How can an antibody hold a helical surface where oily side chains lie among charged and polar ones? It must cover the former without depriving the latter of partners, or of water. The target here is a DUF721 domain-containing protein from a Bacteroidales bacterium, and the binder is an antibody Fv. All structures and changes in binding come from computer prediction, not from laboratory measurement.

Target sequence: MSRHNIKSLGDAINEFIHEHKLEEKIYEVKIIDEWKKIMGHNVSILTQSITLKNGKLTITLKSSVLRNELQMSKQRVITIINSYLGQSVVKDIIFK

Starting binder: VH: EVKLEESGGGLVQPGGSMKLSCAASGFDFSIFIFDWVRQSPEKGLEWVAEIDRPFVPAAIHYAESVKGRFTVSRDDSKSSVYLQMNSLRAEDTGIYYCSGLGFKYWGQGTLVTVSA VL: QVVLTQSPGIMSASPGEKVTITCSASSSVSSIYWFQQKPGTSPKLWIYSTSNLASGVPARFRGSGSGTSYSLTISRMEAEDAATYYCQQDYGNTTTFGGGTKLEIK

A model of the two together, with the target as the first chain:
Amino acid sequence: MSRHNIKSLGDAINEFIHEHKLEEKIYEVKIIDEWKKIMGHNVSILTQSITLKNGKLTITLKSSVLRNELQMSKQRVITIINSYLGQSVVKDIIFK
Amino acid sequence: EVKLEESGGGLVQPGGSMKLSCAASGFDFSIFIFDWVRQSPEKGLEWVAEIDRPFVPAAIHYAESVKGRFTVSRDDSKSSVYLQMNSLRAEDTGIYYCSGLGFKYWGQGTLVTVSA
Amino acid sequence: QVVLTQSPGIMSASPGEKVTITCSASSSVSSIYWFQQKPGTSPKLWIYSTSNLASGVPARFRGSGSGTSYSLTISRMEAEDAATYYCQQDYGNTTTFGGGTKLEIK
């Protein structure tokens, strides 16, 4: 919901965040914080790291079996992450 | 659009059995984790059971209040989750919800009444 | 198992009043989730990971807290905010909900 001054200031802040990629870092943190809710306990404990850069989510896993399973489901994983966030943030995933 | 629809509720006597179903559509069922949550006026929302994807170890968990009496299962080919409830008690009475993706999605619930 | 205790159980607020609902955990948790439920409908995810508003949630809502003490705040009560609010946590493999807070409009 917009206000006169708040809307104008809010628009400027959002443009700044977008231009300097702060928005992407904010979503990276949200994905990390929500990873267990999105992917479940068992996947979360086998996940070493998550990074988001230029719409590409890099997920490092402790298990090659899990990596292979999630690789076969890459598009599904993209869909559930973006559905959970309510925004199309993740465009591609690399599983390591 | 994600949709979850519970069915199978109704009236049952104490000690009886009942099987609930949750039909899912609008997404690829196989990657989702599902939970059963029940609601009563006395206890509010109470988590019942969770079923993860079949490729993870220890995919199924239960609340202590239902362990040994309830069995959760899934059939990915039918895009459905089930809750088999045995040895039902009056305190199992409530609206049973199917929920997915970390409680982001909820069905509309099915009423289970356990009464003599 | 972590027990979540909500306070108050029932409260009323006039339009425009500030509302605060608390959720206390029996042991430290990393975050709390909040759900809104109106009569005859399913719960809706309202606030996730302690402080993030779910899509479509009005900006007058705020979540905060850490450790064992969490709260949901409405800066100015609206009639549409009358509902029951549940907190939730999922430490480990188990999930628990708070007992709920029924918020009524005066």

Residues are numbered sequentially along each chain, not by an antibody scheme. Each variant is made from the best design so far, initially the starting binder.

Does heavy-chain Gly102→Asp, at a CDR-H3 glycine that only grazes the target's Lys37, improve or worsen binding? It is predicted to worsen it greatly, and the antibody finds no reliable placement. A salt bridge to the lysine looks tempting, but the loop may need glycine's small size or backbone freedom.

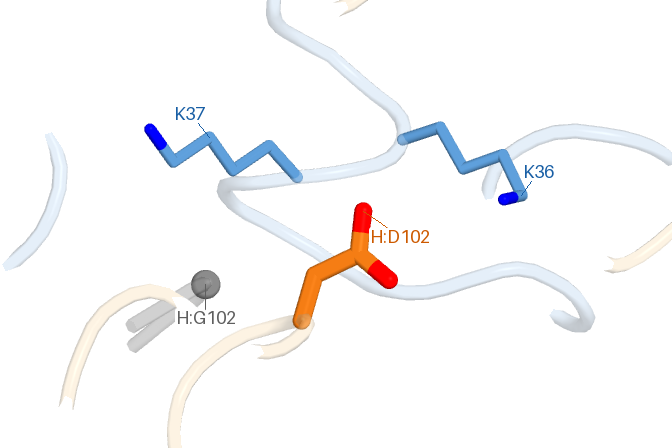
Heavy-chain Gly102→Asp near target Lys36 and Lys37, with the old side chain gray, the new one orange and target residues blue. These views use one predicted model apiece and draw its polar contacts as dashes; some don't hold up in repeat predictions, and the text doesn't count them.

How is recognition affected by heavy-chain Tyr105→Trp, which replaces a CDR-H3 hydrogen bond partner of the target's Ser83? Predicted recognition is essentially the same, and the tyrosine stays. Tryptophan makes no lasting contact, while heavy-chain Leu101 moves from target Ile38 and Ile80 toward Ser83. The tyrosine's hydrogen bond seems dispensable.

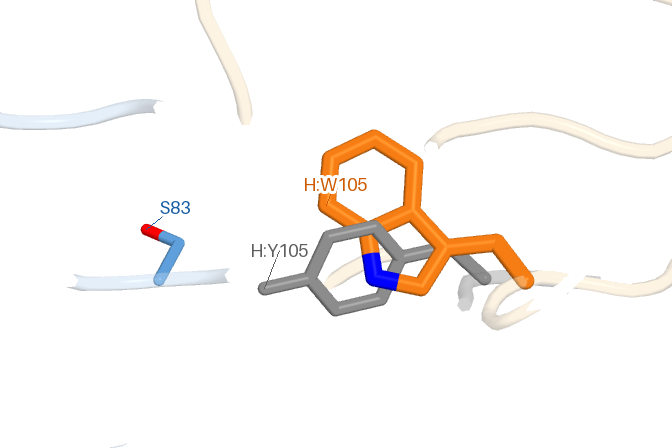
Heavy-chain Tyr105→Trp with target Ser83.

Where does heavy-chain Leu101→Phe rank, given that this CDR-H3 leucine rests against the target's Ile38, Ile80 and Tyr84? It ranks far below the starting binder in predicted binding, with no dependable bound arrangement. A rigid ring may suit this hydrophobic patch less well than leucine does.

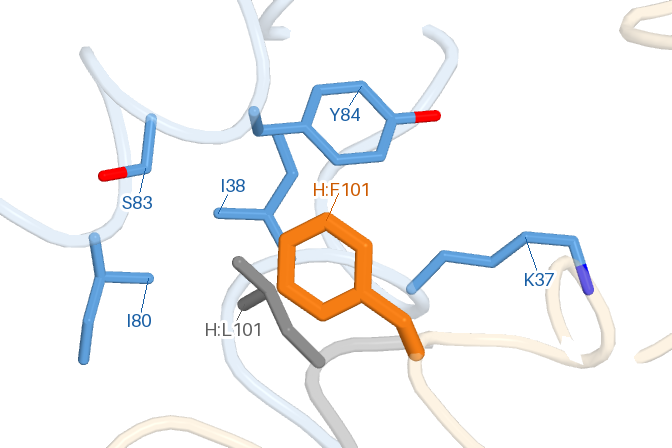
Heavy-chain Leu101→Phe with target Lys37, Ile38, Ile80, Ser83 and Tyr84.

Does light-chain Asn93→Leu, where CDR-L3 lies against the target's His41, tend to improve or spoil binding? It is expected to spoil it badly. Leucine still touches His41, so the contacts do not explain the loss.

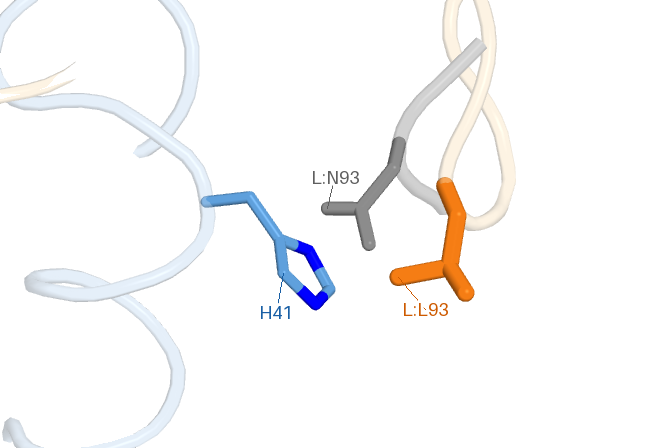
Light-chain Asn93→Leu with target His41.

What does heavy-chain Leu101→Trp do, back at the leucine touching target Ile38, Ile80 and Tyr84? It impairs predicted binding. Tryptophan lies against target Ser83 and Tyr84 but leaves the isoleucines, and the antibody shifts, breaking the salt bridge from heavy-chain Asp28 to target Arg76. The ring seems awkward to accommodate, though size cannot be everything, since the smaller phenylalanine fares worse.

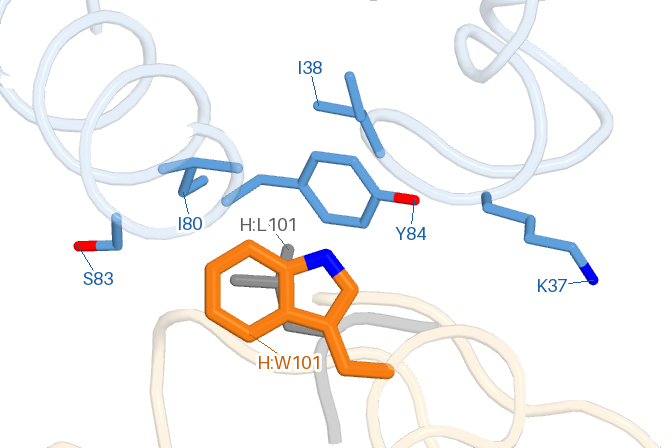
Heavy-chain Leu101→Trp with target Lys37, Ile38, Ile80, Ser83 and Tyr84.

Is the target held more firmly with heavy-chain Val56→Ser and Tyr105→Lys, replacing a CDR-H2 contact with target Asn42 and the hydrogen bond to target Ser83? No, less firmly, according to the prediction. Serine merely brushes target Val43, lysine finds no stable partner, and the antibody moves, again losing the salt bridge to target Arg76. Lost valine packing may matter, but the substitutions cannot be judged separately.

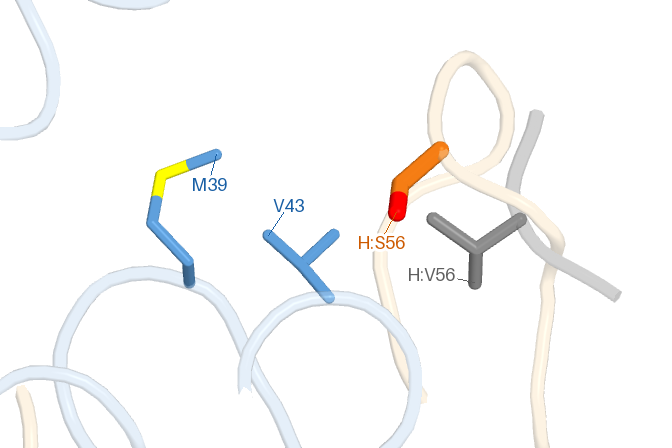
Heavy-chain Val56→Ser with target Met39 and Val43, the old binder superimposed on the new pose.

Heavy-chain Ile31 in CDR-H1 touches the target's Arg76 and Ile80, and light-chain Ser49 in CDR-L2 hydrogen-bonds to its Glu34. Do heavy-chain Ile31→Leu and light-chain Ser49→Thr together help or hurt? They hurt predicted binding severely, leaving no trustworthy model of the complex. Both look conservative, yet each alters branching next to the backbone. Either, or their combination, could be responsible.

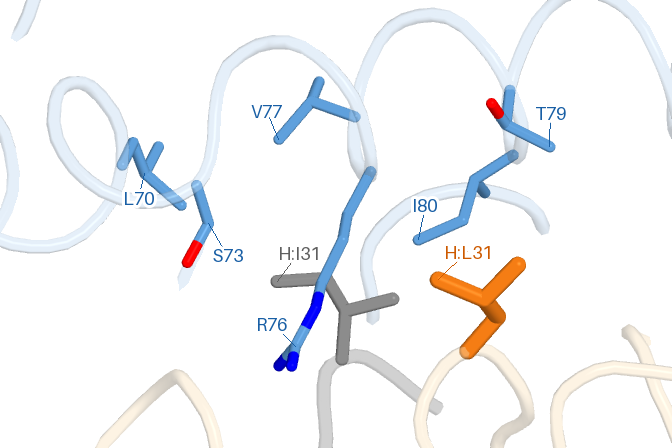
Heavy-chain Ile31→Leu with target Leu70, Ser73, Arg76, Val77, Thr79 and Ile80.

Heavy-chain Arg53 in CDR-H2 hydrogen-bonds to the backbone of target Met39, while light-chain Ser31 in CDR-L1 has no regular partner. What happens to recognition with heavy-chain Arg53→Tyr and light-chain Ser31→Leu? Predicted recognition improves, and both are carried forward. Tyrosine hydrogen-bonds to the backbone of target Ile38 and lies against Met39 and Ile80, while leucine meets target Asp33. The antibody settles differently, giving up the salt bridge to target Arg76 as heavy-chain Glu50 and Asp52 bond to the backbone of target His41. Tyrosine plausibly suits a spot that offers both oily surface and a backbone partner, though the credit belongs to the pair.

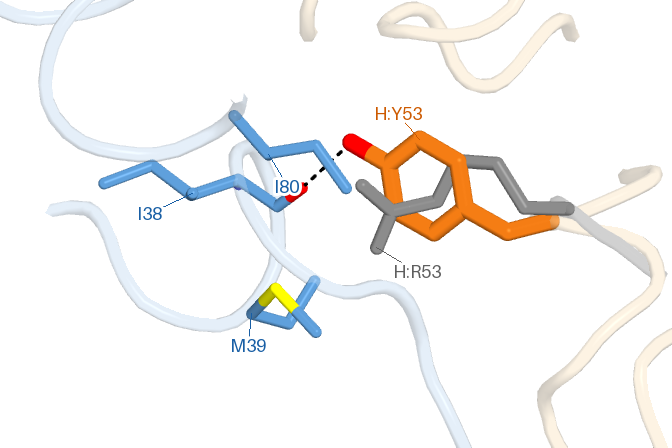
Heavy-chain Arg53→Tyr with target Ile38, Met39 and Ile80, the old binder superimposed on the new pose.

How does heavy-chain Asp52→Leu rank, now that this CDR-H2 aspartate sits against target Gly40 and bonds to the backbone of His41? It falls far below the best design so far in predicted binding, and no convincing complex emerges. Leucine's side chain cannot hydrogen-bond, so it probably leaves that backbone unsatisfied.

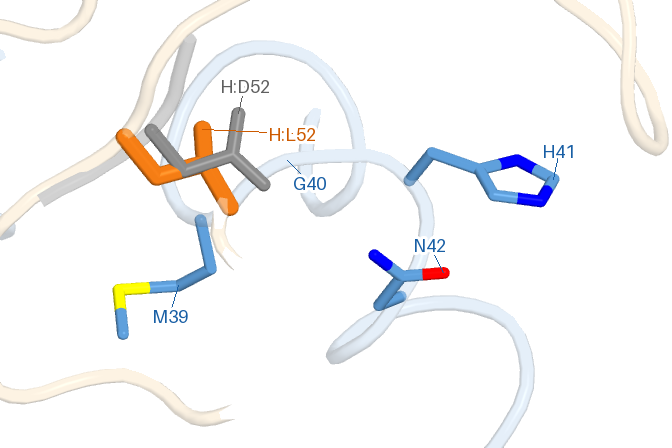
Heavy-chain Asp52→Leu with target Met39, Gly40, His41 and Asn42.

Would heavy-chain Ala58→His, where CDR-H2 rests on the target's Asn42, improve or spoil binding? It seems to do neither in the prediction, and alanine stays. Histidine only skims Asn42, suggesting room for a larger side chain but little to gain.

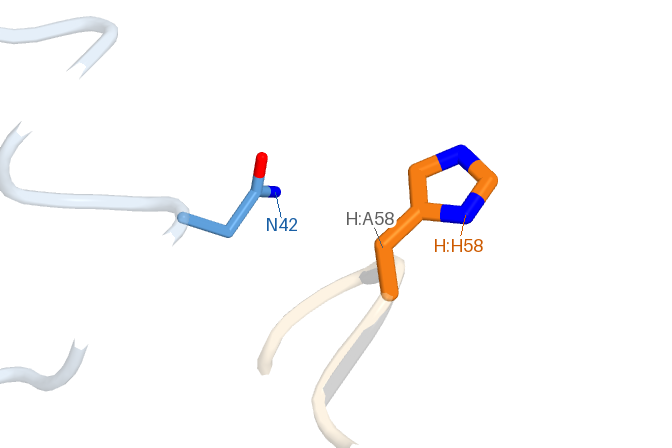
Heavy-chain Ala58→His with target Asn42.

What about heavy-chain Ile31→Leu with Phe32→Tyr, when the isoleucine now touches target Ile80 and its CDR-H1 neighbor has no consistent contact? The pair improves predicted binding, and both are kept. Leucine covers target Thr79 as well as Ile80, and tyrosine's hydroxyl bonds to target Ser83. Either gain could contribute. This same leucine belonged to an earlier losing pair, so its worth cannot be read from that result alone.

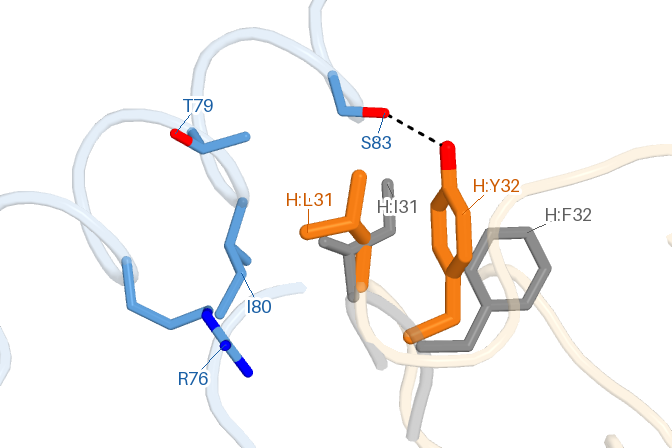
Heavy-chain Ile31→Leu and Phe32→Tyr with target Arg76, Thr79, Ile80 and Ser83.

Light-chain Leu31 lies against the target's Asp33, and light-chain Tyr48, in the framework, just reaches its Glu34. Do light-chain Leu31→Arg and Tyr48→Phe give a firmer hold? No, the modelled hold is about as firm, and neither is adopted. Arginine forms a salt bridge and a backbone hydrogen bond with Asp33, while phenylalanine stays marginal. However, heavy-chain Glu50 and light-chain Thr95 lose their bonds to target Lys36, so gains and losses may cancel.

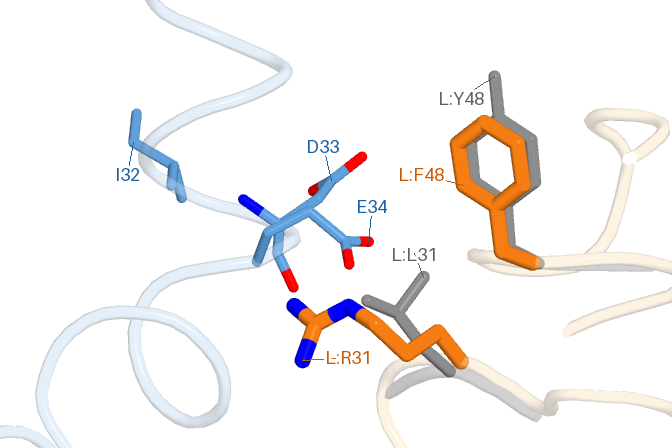
Light-chain Leu31→Arg and Tyr48→Phe with target Ile32, Asp33 and Glu34.

Heavy-chain Ser30 in CDR-H1 grazes target Arg76, while heavy-chain Phe55 in CDR-H2 nestles among target Leu70, Ser73, Arg76, Val77 and Ile80. Is binding better or worse with heavy-chain Ser30→Gly and Phe55→Leu? It is predicted to be much worse. Glycine's backbone bonds to Arg76, but leucine keeps only Arg76 from that whole patch, and heavy-chain Tyr32 loses its bond to target Ser83. Incomplete filling of the patch is a likely cause, though not an isolated one.

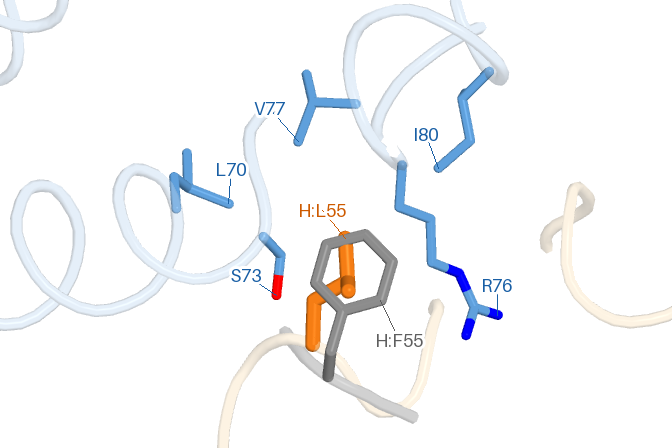
Heavy-chain Phe55→Leu with target Leu70, Ser73, Arg76, Val77 and Ile80.

How does recognition respond to heavy-chain Phe55→His and Leu101→Phe, changing that same ring and a leucine that now rests on target Tyr84? Predicted recognition suffers greatly. Histidine makes only glancing contact with target Glu69, Ser73 and Arg76, the new phenylalanine stays on Tyr84, and heavy-chain Asp52 loses its hold on target Gly40 and His41. A smaller, polar ring probably suits the oily patch poorly, but heavy-chain Leu101→Phe was damaging alone earlier and may share the blame.

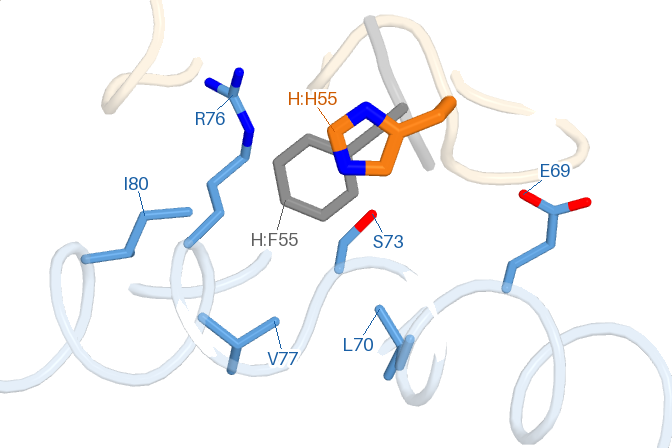
Heavy-chain Phe55→His with target Glu69, Leu70, Ser73, Arg76, Val77 and Ile80.

Where does heavy-chain Leu101→Lys rank, replacing the leucine that rests on the target's Tyr84? It ranks above the best design so far in predicted binding, and is kept. Lysine also lies against Tyr84, so the contacts offer no clear explanation. Perhaps its flexible stem follows the ring while its charge stays in water, which the aromatic replacements could not do.

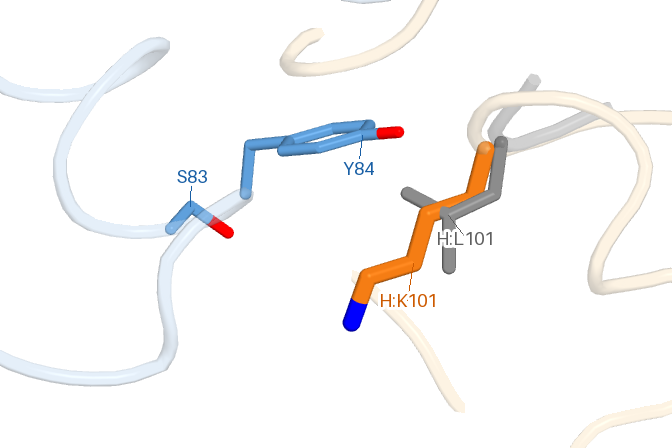
Heavy-chain Leu101→Lys with target Ser83 and Tyr84.

That variant is the best overall, with a confidently modelled interface and far better predicted binding than the start. It carries heavy-chain Ile31→Leu, Phe32→Tyr, Arg53→Tyr and Leu101→Lys, plus light-chain Ser31→Leu.

Final binder: VH: EVKLEESGGGLVQPGGSMKLSCAASGFDFSLYIFDWVRQSPEKGLEWVAEIDYPFVPAAIHYAESVKGRFTVSRDDSKSSVYLQMNSLRAEDTGIYYCSGKGFKYWGQGTLVTVSA VL: QVVLTQSPGIMSASPGEKVTITCSASSSVSLIYWFQQKPGTSPKLWIYSTSNLASGVPARFRGSGSGTSYSLTISRMEAEDAATYYCQQDYGNTTTFGGGTKLEIK

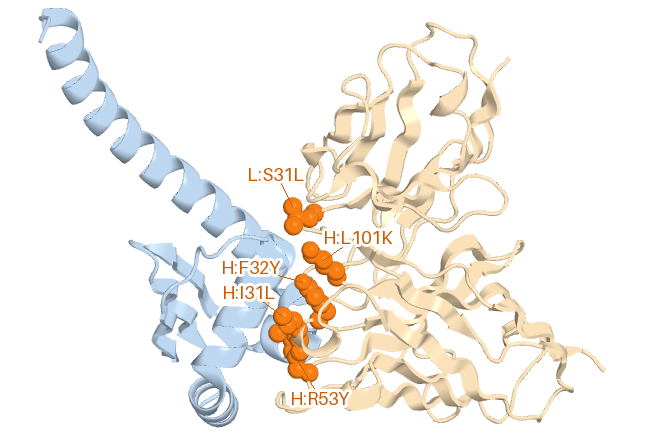
The whole final complex, with the target pale blue, the binder pale orange and side chains that differ from the start as orange spheres.

So what does this target want from a binder? The predictions favor hydrophobic cover around its Ile80, supplied by heavy-chain Phe55, Tyr53 and Leu31, with the phenylalanine also reaching target Leu70 and Val77. They favor polar partners alongside: heavy-chain Tyr53 for the backbone of target Ile38, heavy-chain Tyr32 for target Ser83, and heavy-chain Glu50 and Asp52 around target Gly40 and His41. In the final model, acidic side chains also meet the target's lysines, heavy-chain Glu50 pairing with Lys36 and light-chain Asp90 with Lys37. Beside target Tyr84, a flexible lysine is preferred at heavy-chain position 101.

The predictions argue against aromatic rings at that position, aspartate in place of heavy-chain Gly102, and leucine in place of heavy-chain Asp52 or light-chain Asn93. Smaller replacements for heavy-chain Phe55 also look risky, although they were tried only alongside other substitutions.